The target was a ChbG/HpnK family deacetylase from Bacillota: MVETKLIIRADDLGYSDAVNIGIERSVHKGIINNVGVMVNMPTTLDGLSMIRDTKVCLGLHVVISSGRPLLNPKFIPSIVDDDGAFLSSADYRKAPNDFVNLDEVILEIEAQYQKFIELVGRKPDYFEGHAVVSDNFFKGLLVVAKCHQLNLLQVTLNSGRPSLLFKGHSLHVFMEGMNKDYNPYQTVLLNR

The starting binder was this nanobody: EVQLVESGGGLVQAGGSLRLSCAASGRTDDILGMGWFRQAPGKERTFVARILDSGGSTYYADSVKGRFTISRDNAKNTVYLQMNSLKPEDTAIYYCAAPARGRLSASGEYWGQGTQVTVSS

Predicted structure:
């Protein structure tokens, strides 16, 4: 007999006040049971306070394409612009080769992990990365997740269809509202 | 609560060499790497070189590549900057810096007090 469990998650807590409010409402209505937290954004602490009395699963949503790094940009020059902000998703996608330095991105991922513990008061329940076209970013996520014995939940697109890597298995992801309007929900079916 | 202490600065003739040291103490497990910055008179502080704890990866400013070498003592907590073929334009106060993990420093990094390097023509 196969037992199917649903993971219903929202990404990008901390992205904006509007995203935080949407996540808060969905958590309190019982619609979502997993939230990915961006720790480098100005509204992250406010977003966390809105759901602090809930029992949702909290993951680290690692970002190298929005906002500013936690580390001094001069230690991680391969992932920042001249102003010290992260490069955009378009910058990673347009490059002919992966310019991300693996050692540098590992340092920033580790800093975001430590910041999560500072803000939340405990280790994340899982690890994931905001979508960026870079093999070295993915390798960095695996290194840091493995170092801390955490599962990596990374959504990828296979043949234009989103899929999730979980404990070495590729799972299909049902993502509502992936159009231009932001929708924080993701539904993952786990087959055992 | 990491303290960084630079040493090795001084006066040297153009073409000469100096070796700077930066010793870290305190909660050194909070440091992810160490680097050097410099500030010439009347100018803003600029990057020189850094070395990461993971893998020993190095990175140099273009103006010092091939002349300066950053290295780390295997006993750890001390980083060196070997400066060869020094030029008058290398005259500056040299600062050691270390990036903090996300919760460990109010400013996000630790800085030393600086050491003067003067290169005479």
């Amino acid at each position: 007999m196969v037992e199917t469990k649903l993971i219903i998650r929202a990404d990008d807590l901390g992205y904006s006040d509007a995203v935080n409010i949407g996540i808060e409402r969905s958590v309190h209505k019982g619609i979502i049971n997993n939230v990915g937290v961006m720790v480098n954004m100005p509204t992250t602490l406010d977003g966390l306070s809105m759901i602090r009395d809930t029992k949702v699963c909290l993951g680290l949503h690692v970002v190298i394409s929005s906002g500013r790094p936690l580390l001094n940009p001069k230690f991680i020059p391969s992932i920042v612009d001249d102003d010290g902000a992260f490069l955009s998703s378009a910058d990673y996608r347009k490059a002919p080769n992966d310019f991300v330095n693996l050692d540098e991105v590992i340092l920033e991922i580790e800093a975001q992990y430590q910041k999560f513990i500072e803000l939340v008061g405990r280790k994340p329940d899982y690890f994931e990365g905001h979508a960026v076209v870079s093999d070295n970013f993915f390798k960095g996520l695996l290194v840091v997740a493995k170092c801390h014995q955490l599962n990596l939940l990374q959504v990828t697109l296979n043949s234009g269809r989103p899929s999730l890597l979980f404990k070495g298995h590729s799972l299909h992801v049902f993502m509502e509202g992936m159009n231009k309007d932001y929708n924080p929900y993701q539904t993952v079916l786990l087959n055992r | 609560e990491v303290q960084l202490v630079e040493s090795g600065g001084g006066l040297v003739q153009a073409g000469g060499s100096l070796r700077l040291s930066c010793a870290a103490s305190g909660r050194t497990d909070d440091i992810l790497g160490m680097g050097w910055f410099r500030q010439a008179p009347g100018k803003e502080r600029t990057f020189v070189a850094r070395i990461l704890d993971s893998g020993g990866s190095t990175y140099y400013a273009d103006s010092v590549k091939g002349r300066f070498t950053i290295s780390r003592d295997n006993a750890k907590n001390t980083v060196y900057l070997q400066m060869n073929s020094l030029k008058p334009e290398d005259t500056a106060i040299y600062y050691c810096a270390a990036p903090a993990r996300g919760r460990l420093s109010a400013s996000g990094e630790y800085w030393g007090q600086g050491t003067q390097v003067t290169v005479s023509s």

Nobody measured binding here; every structure and outcome came from a computational prediction.

The first candidate changed R to S at position 101, in CDR3, counting sequentially along the chain. The arginine had formed a salt bridge with target E110 and rested against Q114. The predicted effect on binding was strongly unfavorable. No reliable pose emerged, perhaps because serine offered neither the reach nor the charge.

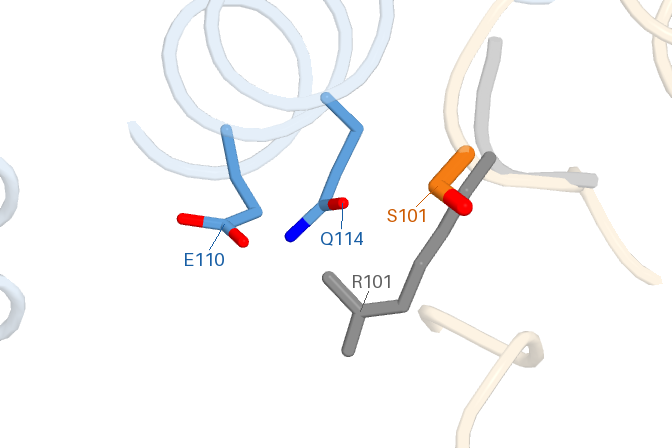
R to S at position 101 near target E110 and Q114, with the old side chain gray, the new one orange and target residues blue. Each close-up shows one of several predicted models, with close polar atoms joined by dashes; the text counts only contacts that most of the models share.

Next came R to Y at position 101, replacing the same partner of target E110. So, tyrosine versus the parent sequence, our best design so far: much weaker predicted binding. The binder again could not be placed with confidence, suggesting that bulk could not replace positive charge.

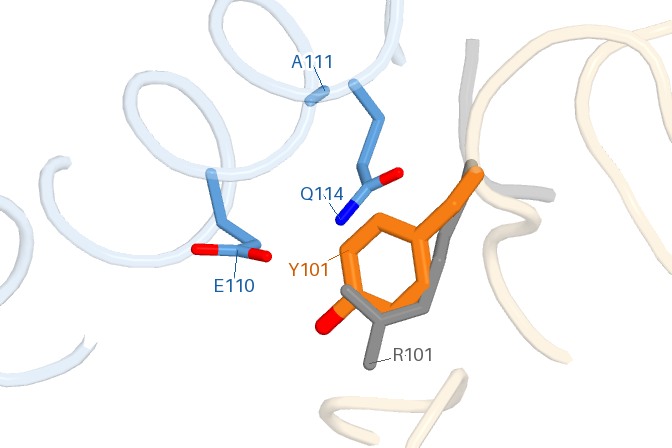
R to Y at position 101, with target E110, A111 and Q114.

In CDR2, L to F at position 52 replaced a leucine lying against target D103, E104 and L107. The computed verdict was a severely impaired binder. Its pose was uncertain, so crowding by the larger ring was only a guess.

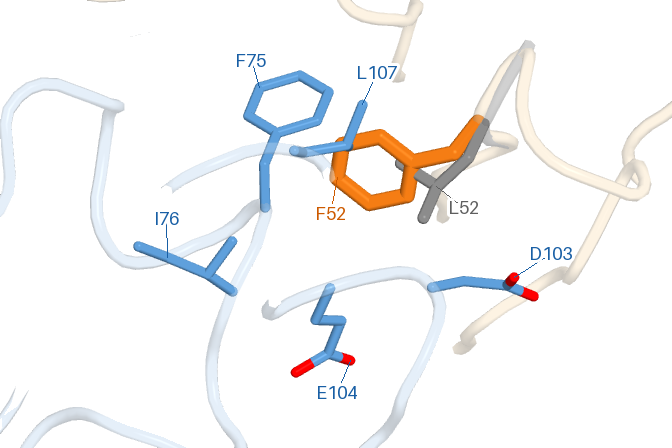
L to F at position 52, overlaid on the parent pose, with target F75, I76, D103, E104 and L107.

In CDR1, G to A at position 33 added a methyl group where glycine had only grazed target F75. The prediction was strongly favorable, and this became the parent sequence. Alanine packed against F75, probably filling a small hydrophobic gap. Elsewhere, binder L104 met target A111, and binder S105 hydrogen-bonded to K115 and E118, while the contacts of binder F37 with K74 and binder R103 with E118 disappeared.

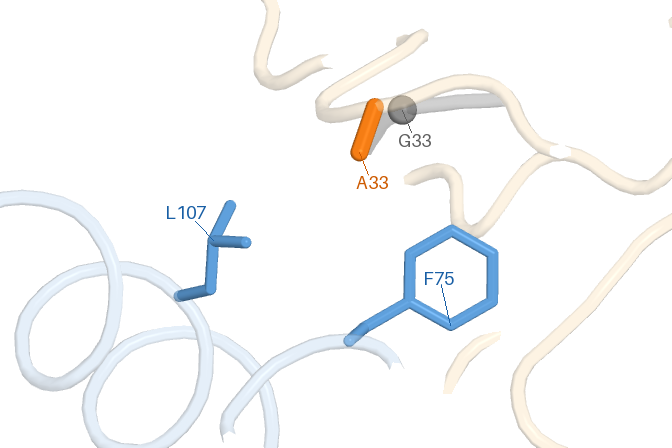
G to A at position 33, with target F75 and L107.

P to H at position 99 changed a CDR3 residue that also leaned on target F75. Against the parent sequence, it was predicted to bind about the same, and it was not kept. Histidine held F75, reached target L71 and hydrogen-bonded to the N72 backbone. Those gains may have been offset, since binder S105 lost its hydrogen bonds and binder E109 left F75.

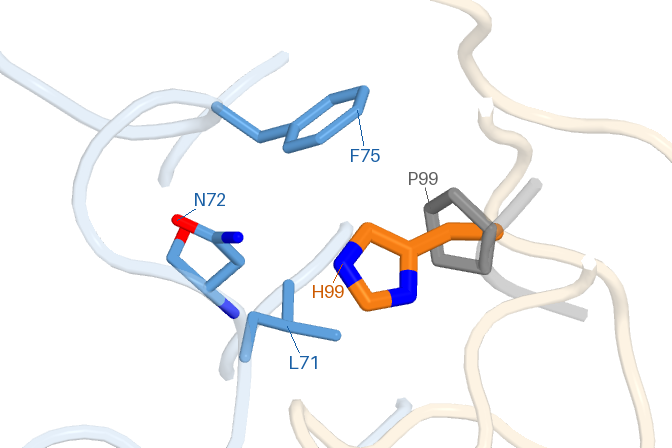
P to H at position 99, with target L71, N72 and F75.

S to G at position 105 removed the serine bonded to target E118 and, through its backbone, K115. The modelled verdict was an impaired binder. Glycine made no lasting contact, and its flexibility may have loosened this version of the loop.

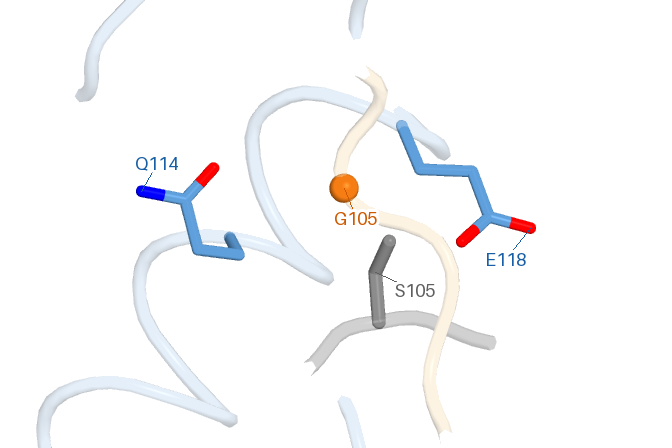
S to G at position 105, with the parent overlaid on the new pose near target Q114 and E118.

L to I at position 32 reshaped a side chain resting on target L107. The call on predicted binding was strongly unfavorable. Isoleucine still touched L107, and binder F37 regained K74, but binder R101 lost its salt bridge and S105 its backbone bond. Branching closer to the backbone may have shifted how the loops sat.

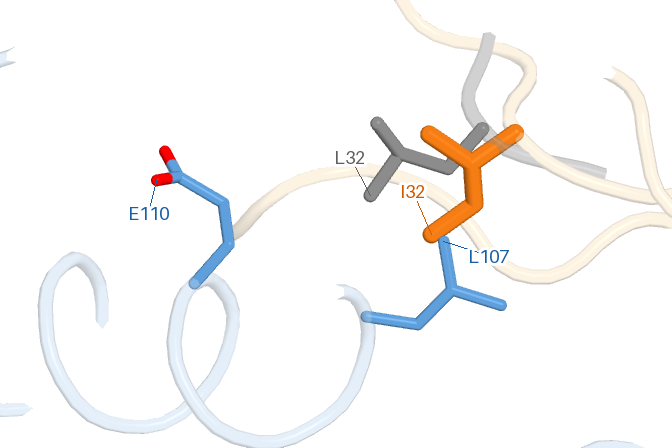
L to I at position 32, with target L107 and E110.

R to K at position 101 exchanged the arginine paired with target E110 for another cation. So, lysine versus arginine: about the same predicted binding, and arginine stayed. Lysine merely brushed target Q114, without a salt bridge. Taken with serine and tyrosine, this suggested that a long, positive side chain mattered more than that particular bridge.

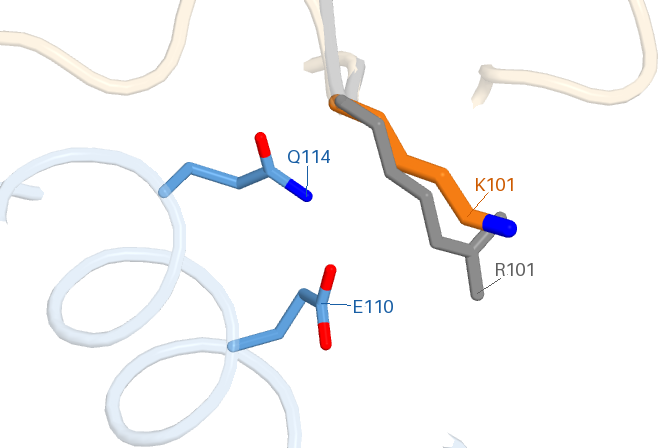
R to K at position 101, with target E110 and Q114.

The next candidate combined L to I at position 52, G to S at position 55, L to T at position 104 and S to P at position 105. On the target, the first two had respectively contacted and skimmed D103, the third had touched E110 and A111, and the fourth had bonded to K115 and E118. The predicted verdict was an impaired binder. Isoleucine kept D103 and the new serine hydrogen-bonded to it, but threonine and proline made no stable contacts. The CDR3 losses may have dominated, though no substitution was isolated.

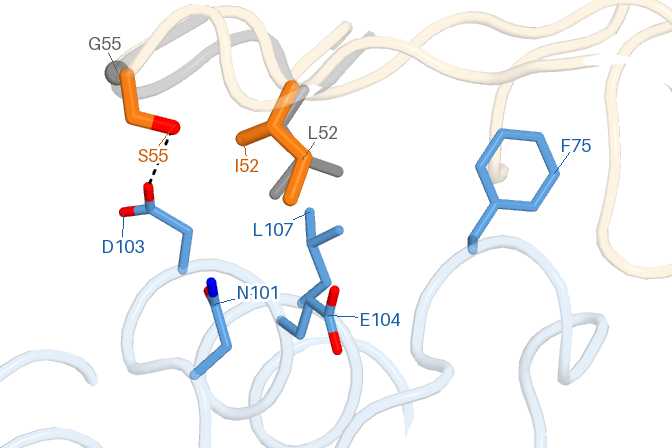
L to I at position 52 and G to S at position 55, with target F75, N101, D103, E104 and L107.

L to P at position 52 replaced the leucine against target D103. The computed effect was strongly unfavorable. No dependable pose was found; proline, which restricts the backbone and lacks an amide hydrogen, may have distorted CDR2.

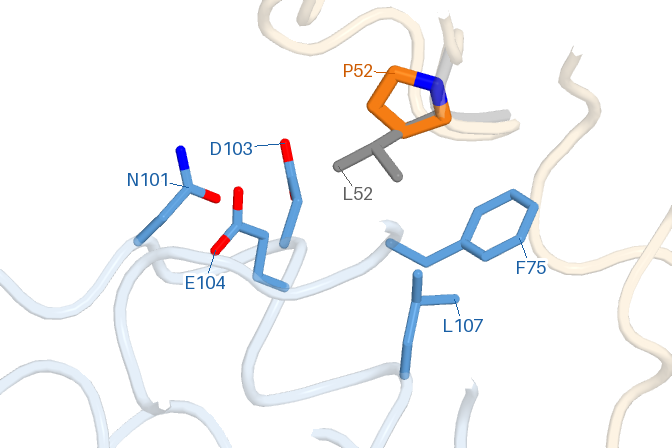
L to P at position 52, overlaid on the parent pose, with target F75, N101, D103, E104 and L107.

P to L at position 99 revisited the proline on target F75. Compared with the parent sequence, this candidate was predicted to bind tighter, and it took over. Leucine covered both L71 and F75, and binder A106 gained a backbone hydrogen bond with target L70. These gains apparently outweighed losing the binder's S105 hydrogen bonds and its E109 contact with F75.

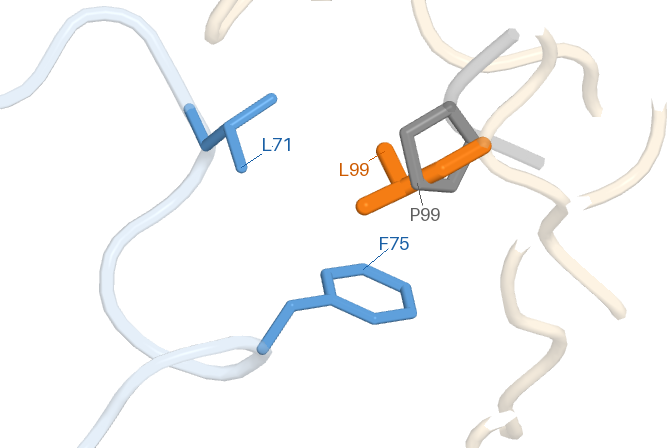
P to L at position 99, with target L71 and F75.

E to L at position 109 replaced a hydrogen-bond partner of target N72. The modelled verdict was an equivalent binder, so glutamate stayed. Leucine settled on target F75 and binder Y59 reached K74, while binder G102 and L104 let go of Q114, plausibly an even trade.

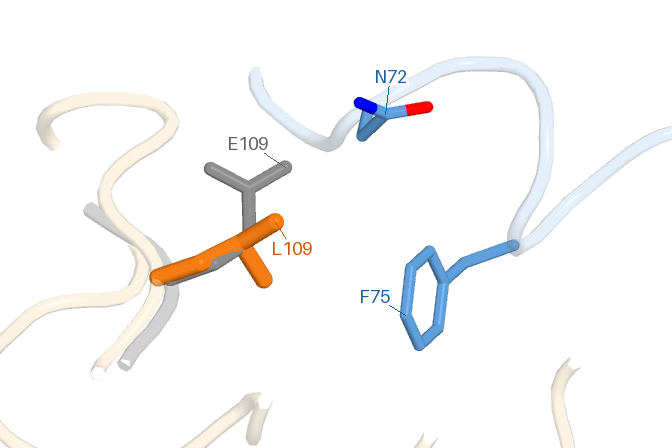
E to L at position 109, with target N72 and F75.

S to V at position 107 changed a serine with no consistent target contact. The prediction was strongly unfavorable. Valine reached target L71 and A111, and binder F37 touched K74, but binder L104 lost L71 and E110, and binder G102 lost its bond to Q114. Valine may have competed with L104 in this loop arrangement.

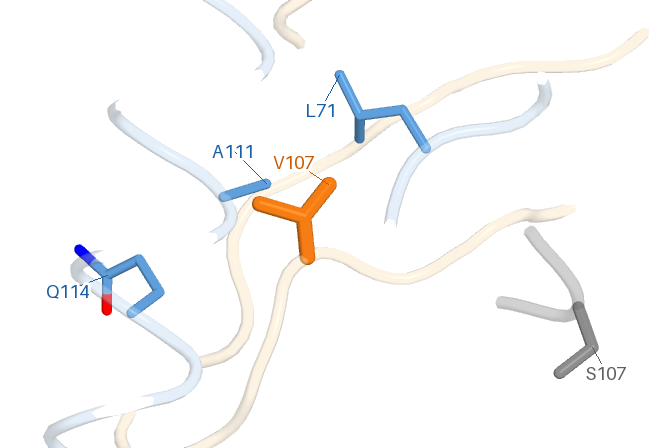
S to V at position 107, with the parent overlaid on the new pose near target L71, A111 and Q114.

Another candidate carried L to I at position 32, S to G at position 54, Y to L at position 59 and L to T at position 99. In order, the old residues had touched target L107, D103 (only faintly), P77, and both L71 and F75. Set against the parent sequence, it was expected to bind far more weakly. There was no trustworthy pose to explain why, although the isoleucine had already fared badly alone.

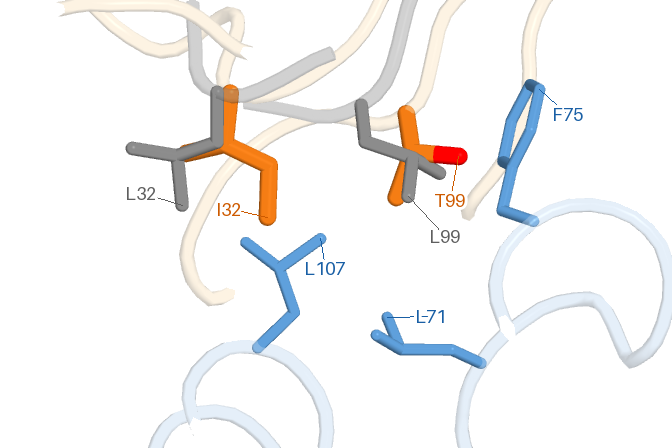
L to T at position 99 and L to I at position 32, with target L71, F75 and L107.

S to G at position 105 then returned, with the serine now only skimming target L70, L71 and N72. The computed verdict was a severely impaired binder. Glycine grazed target E118, while binder L104 lost L71, E110 and A111. With no serine hydrogen bonds to the target left to lose, loop shape seemed the likelier cause.

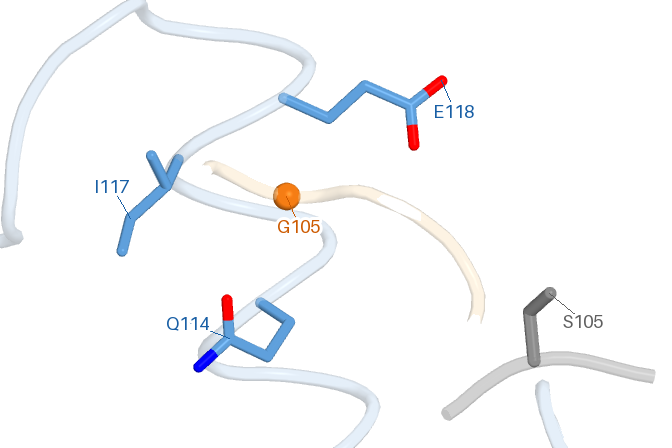
S to G at position 105, with the parent overlaid on the new pose near target Q114, I117 and E118.

Next, L to H at position 99 came with S to G at position 105, A to G at position 106 and S to V at position 107. The leucine had covered target L71 and F75, the alanine had bonded to the L70 backbone, and the serines had made little contact. The call on predicted binding was favorable, and all four entered the parent sequence.

Histidine packed against target L71, N72 and F75 and hydrogen-bonded to the N72 backbone. Binder G105 touched only lightly, G106 bonded backbone to backbone with target Q114, and the valine lay on A111 and Q114. Binder L32, F47 and R101 gained contacts, while G102 and L104 lost some. The substitutions at positions 105 and 107 had each hurt alone, so context mattered: perhaps adjacent glycines let the loop bend to seat the valine. No single substitution could take the credit.

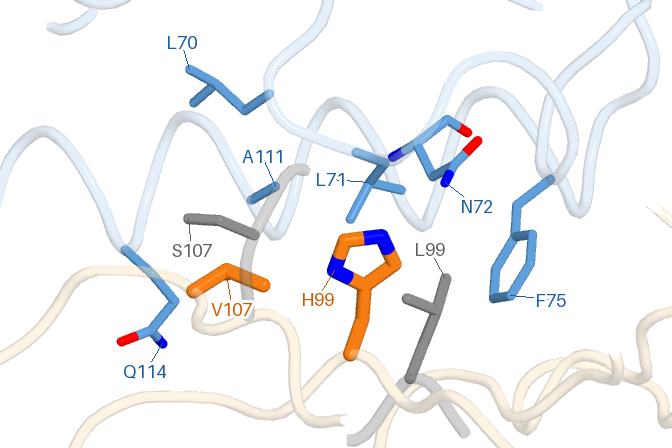
L to H at position 99 and S to V at position 107, with target L70, L71, N72, F75, A111 and Q114.

Then came L to M at position 32, S to N at position 57, R to H at position 101 and E to Y at position 109. On the target, the leucine had touched L107 and E110, the serine D103, the arginine E110 and Q114, and the glutamate N72. So, this candidate versus the parent sequence: weaker predicted binding. Methionine added A111 and tyrosine kept the N72 hydrogen bond, but asparagine hardly reached D103, and histidine replaced the E110 salt bridge with a hydrogen bond. Binder H99 and V107 also lost some packing. Reduced positive charge at position 101 may have contributed, but the effects could not be separated.

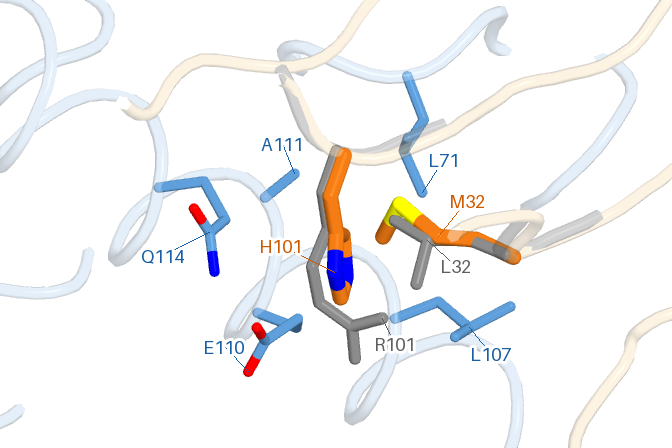
L to M at position 32 and R to H at position 101, with target L71, L107, E110, A111 and Q114.

The best design, predicted to be far better than the start, thus carried A33, H99, G105, G106 and V107: EVQLVESGGGLVQAGGSLRLSCAASGRTDDILAMGWFRQAPGKERTFVARILDSGGSTYYADSVKGRFTISRDNAKNTVYLQMNSLKPEDTAIYYCAAHARGRLGGVGEYWGQGTQVTVSS

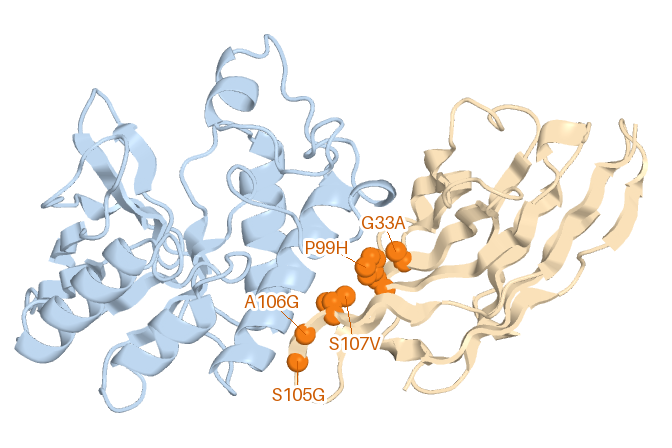
The final complex, with the target pale blue, the binder pale orange and side chains that differ from the start as orange spheres.

So what did this target want? The predictions favored enclosing target F75 with a small alanine at binder position 33, the framework aromatics F37 and F47, and a leucine or, in the remodelled loop, a histidine at position 99 that also reached target L71. They favored leucines at positions 32 and 52 against target L107, and a long cation at position 101 near target E110. Binder R50, never varied, paired with target E104. In CDR3, they favored G105, G106 and V107 as a set alongside H99, lying against the helix bearing target A111 and Q114.

They disfavored isoleucine at position 32, phenylalanine or proline at 52, serine or tyrosine at 101, and glycine at 105 or valine at 107 introduced alone.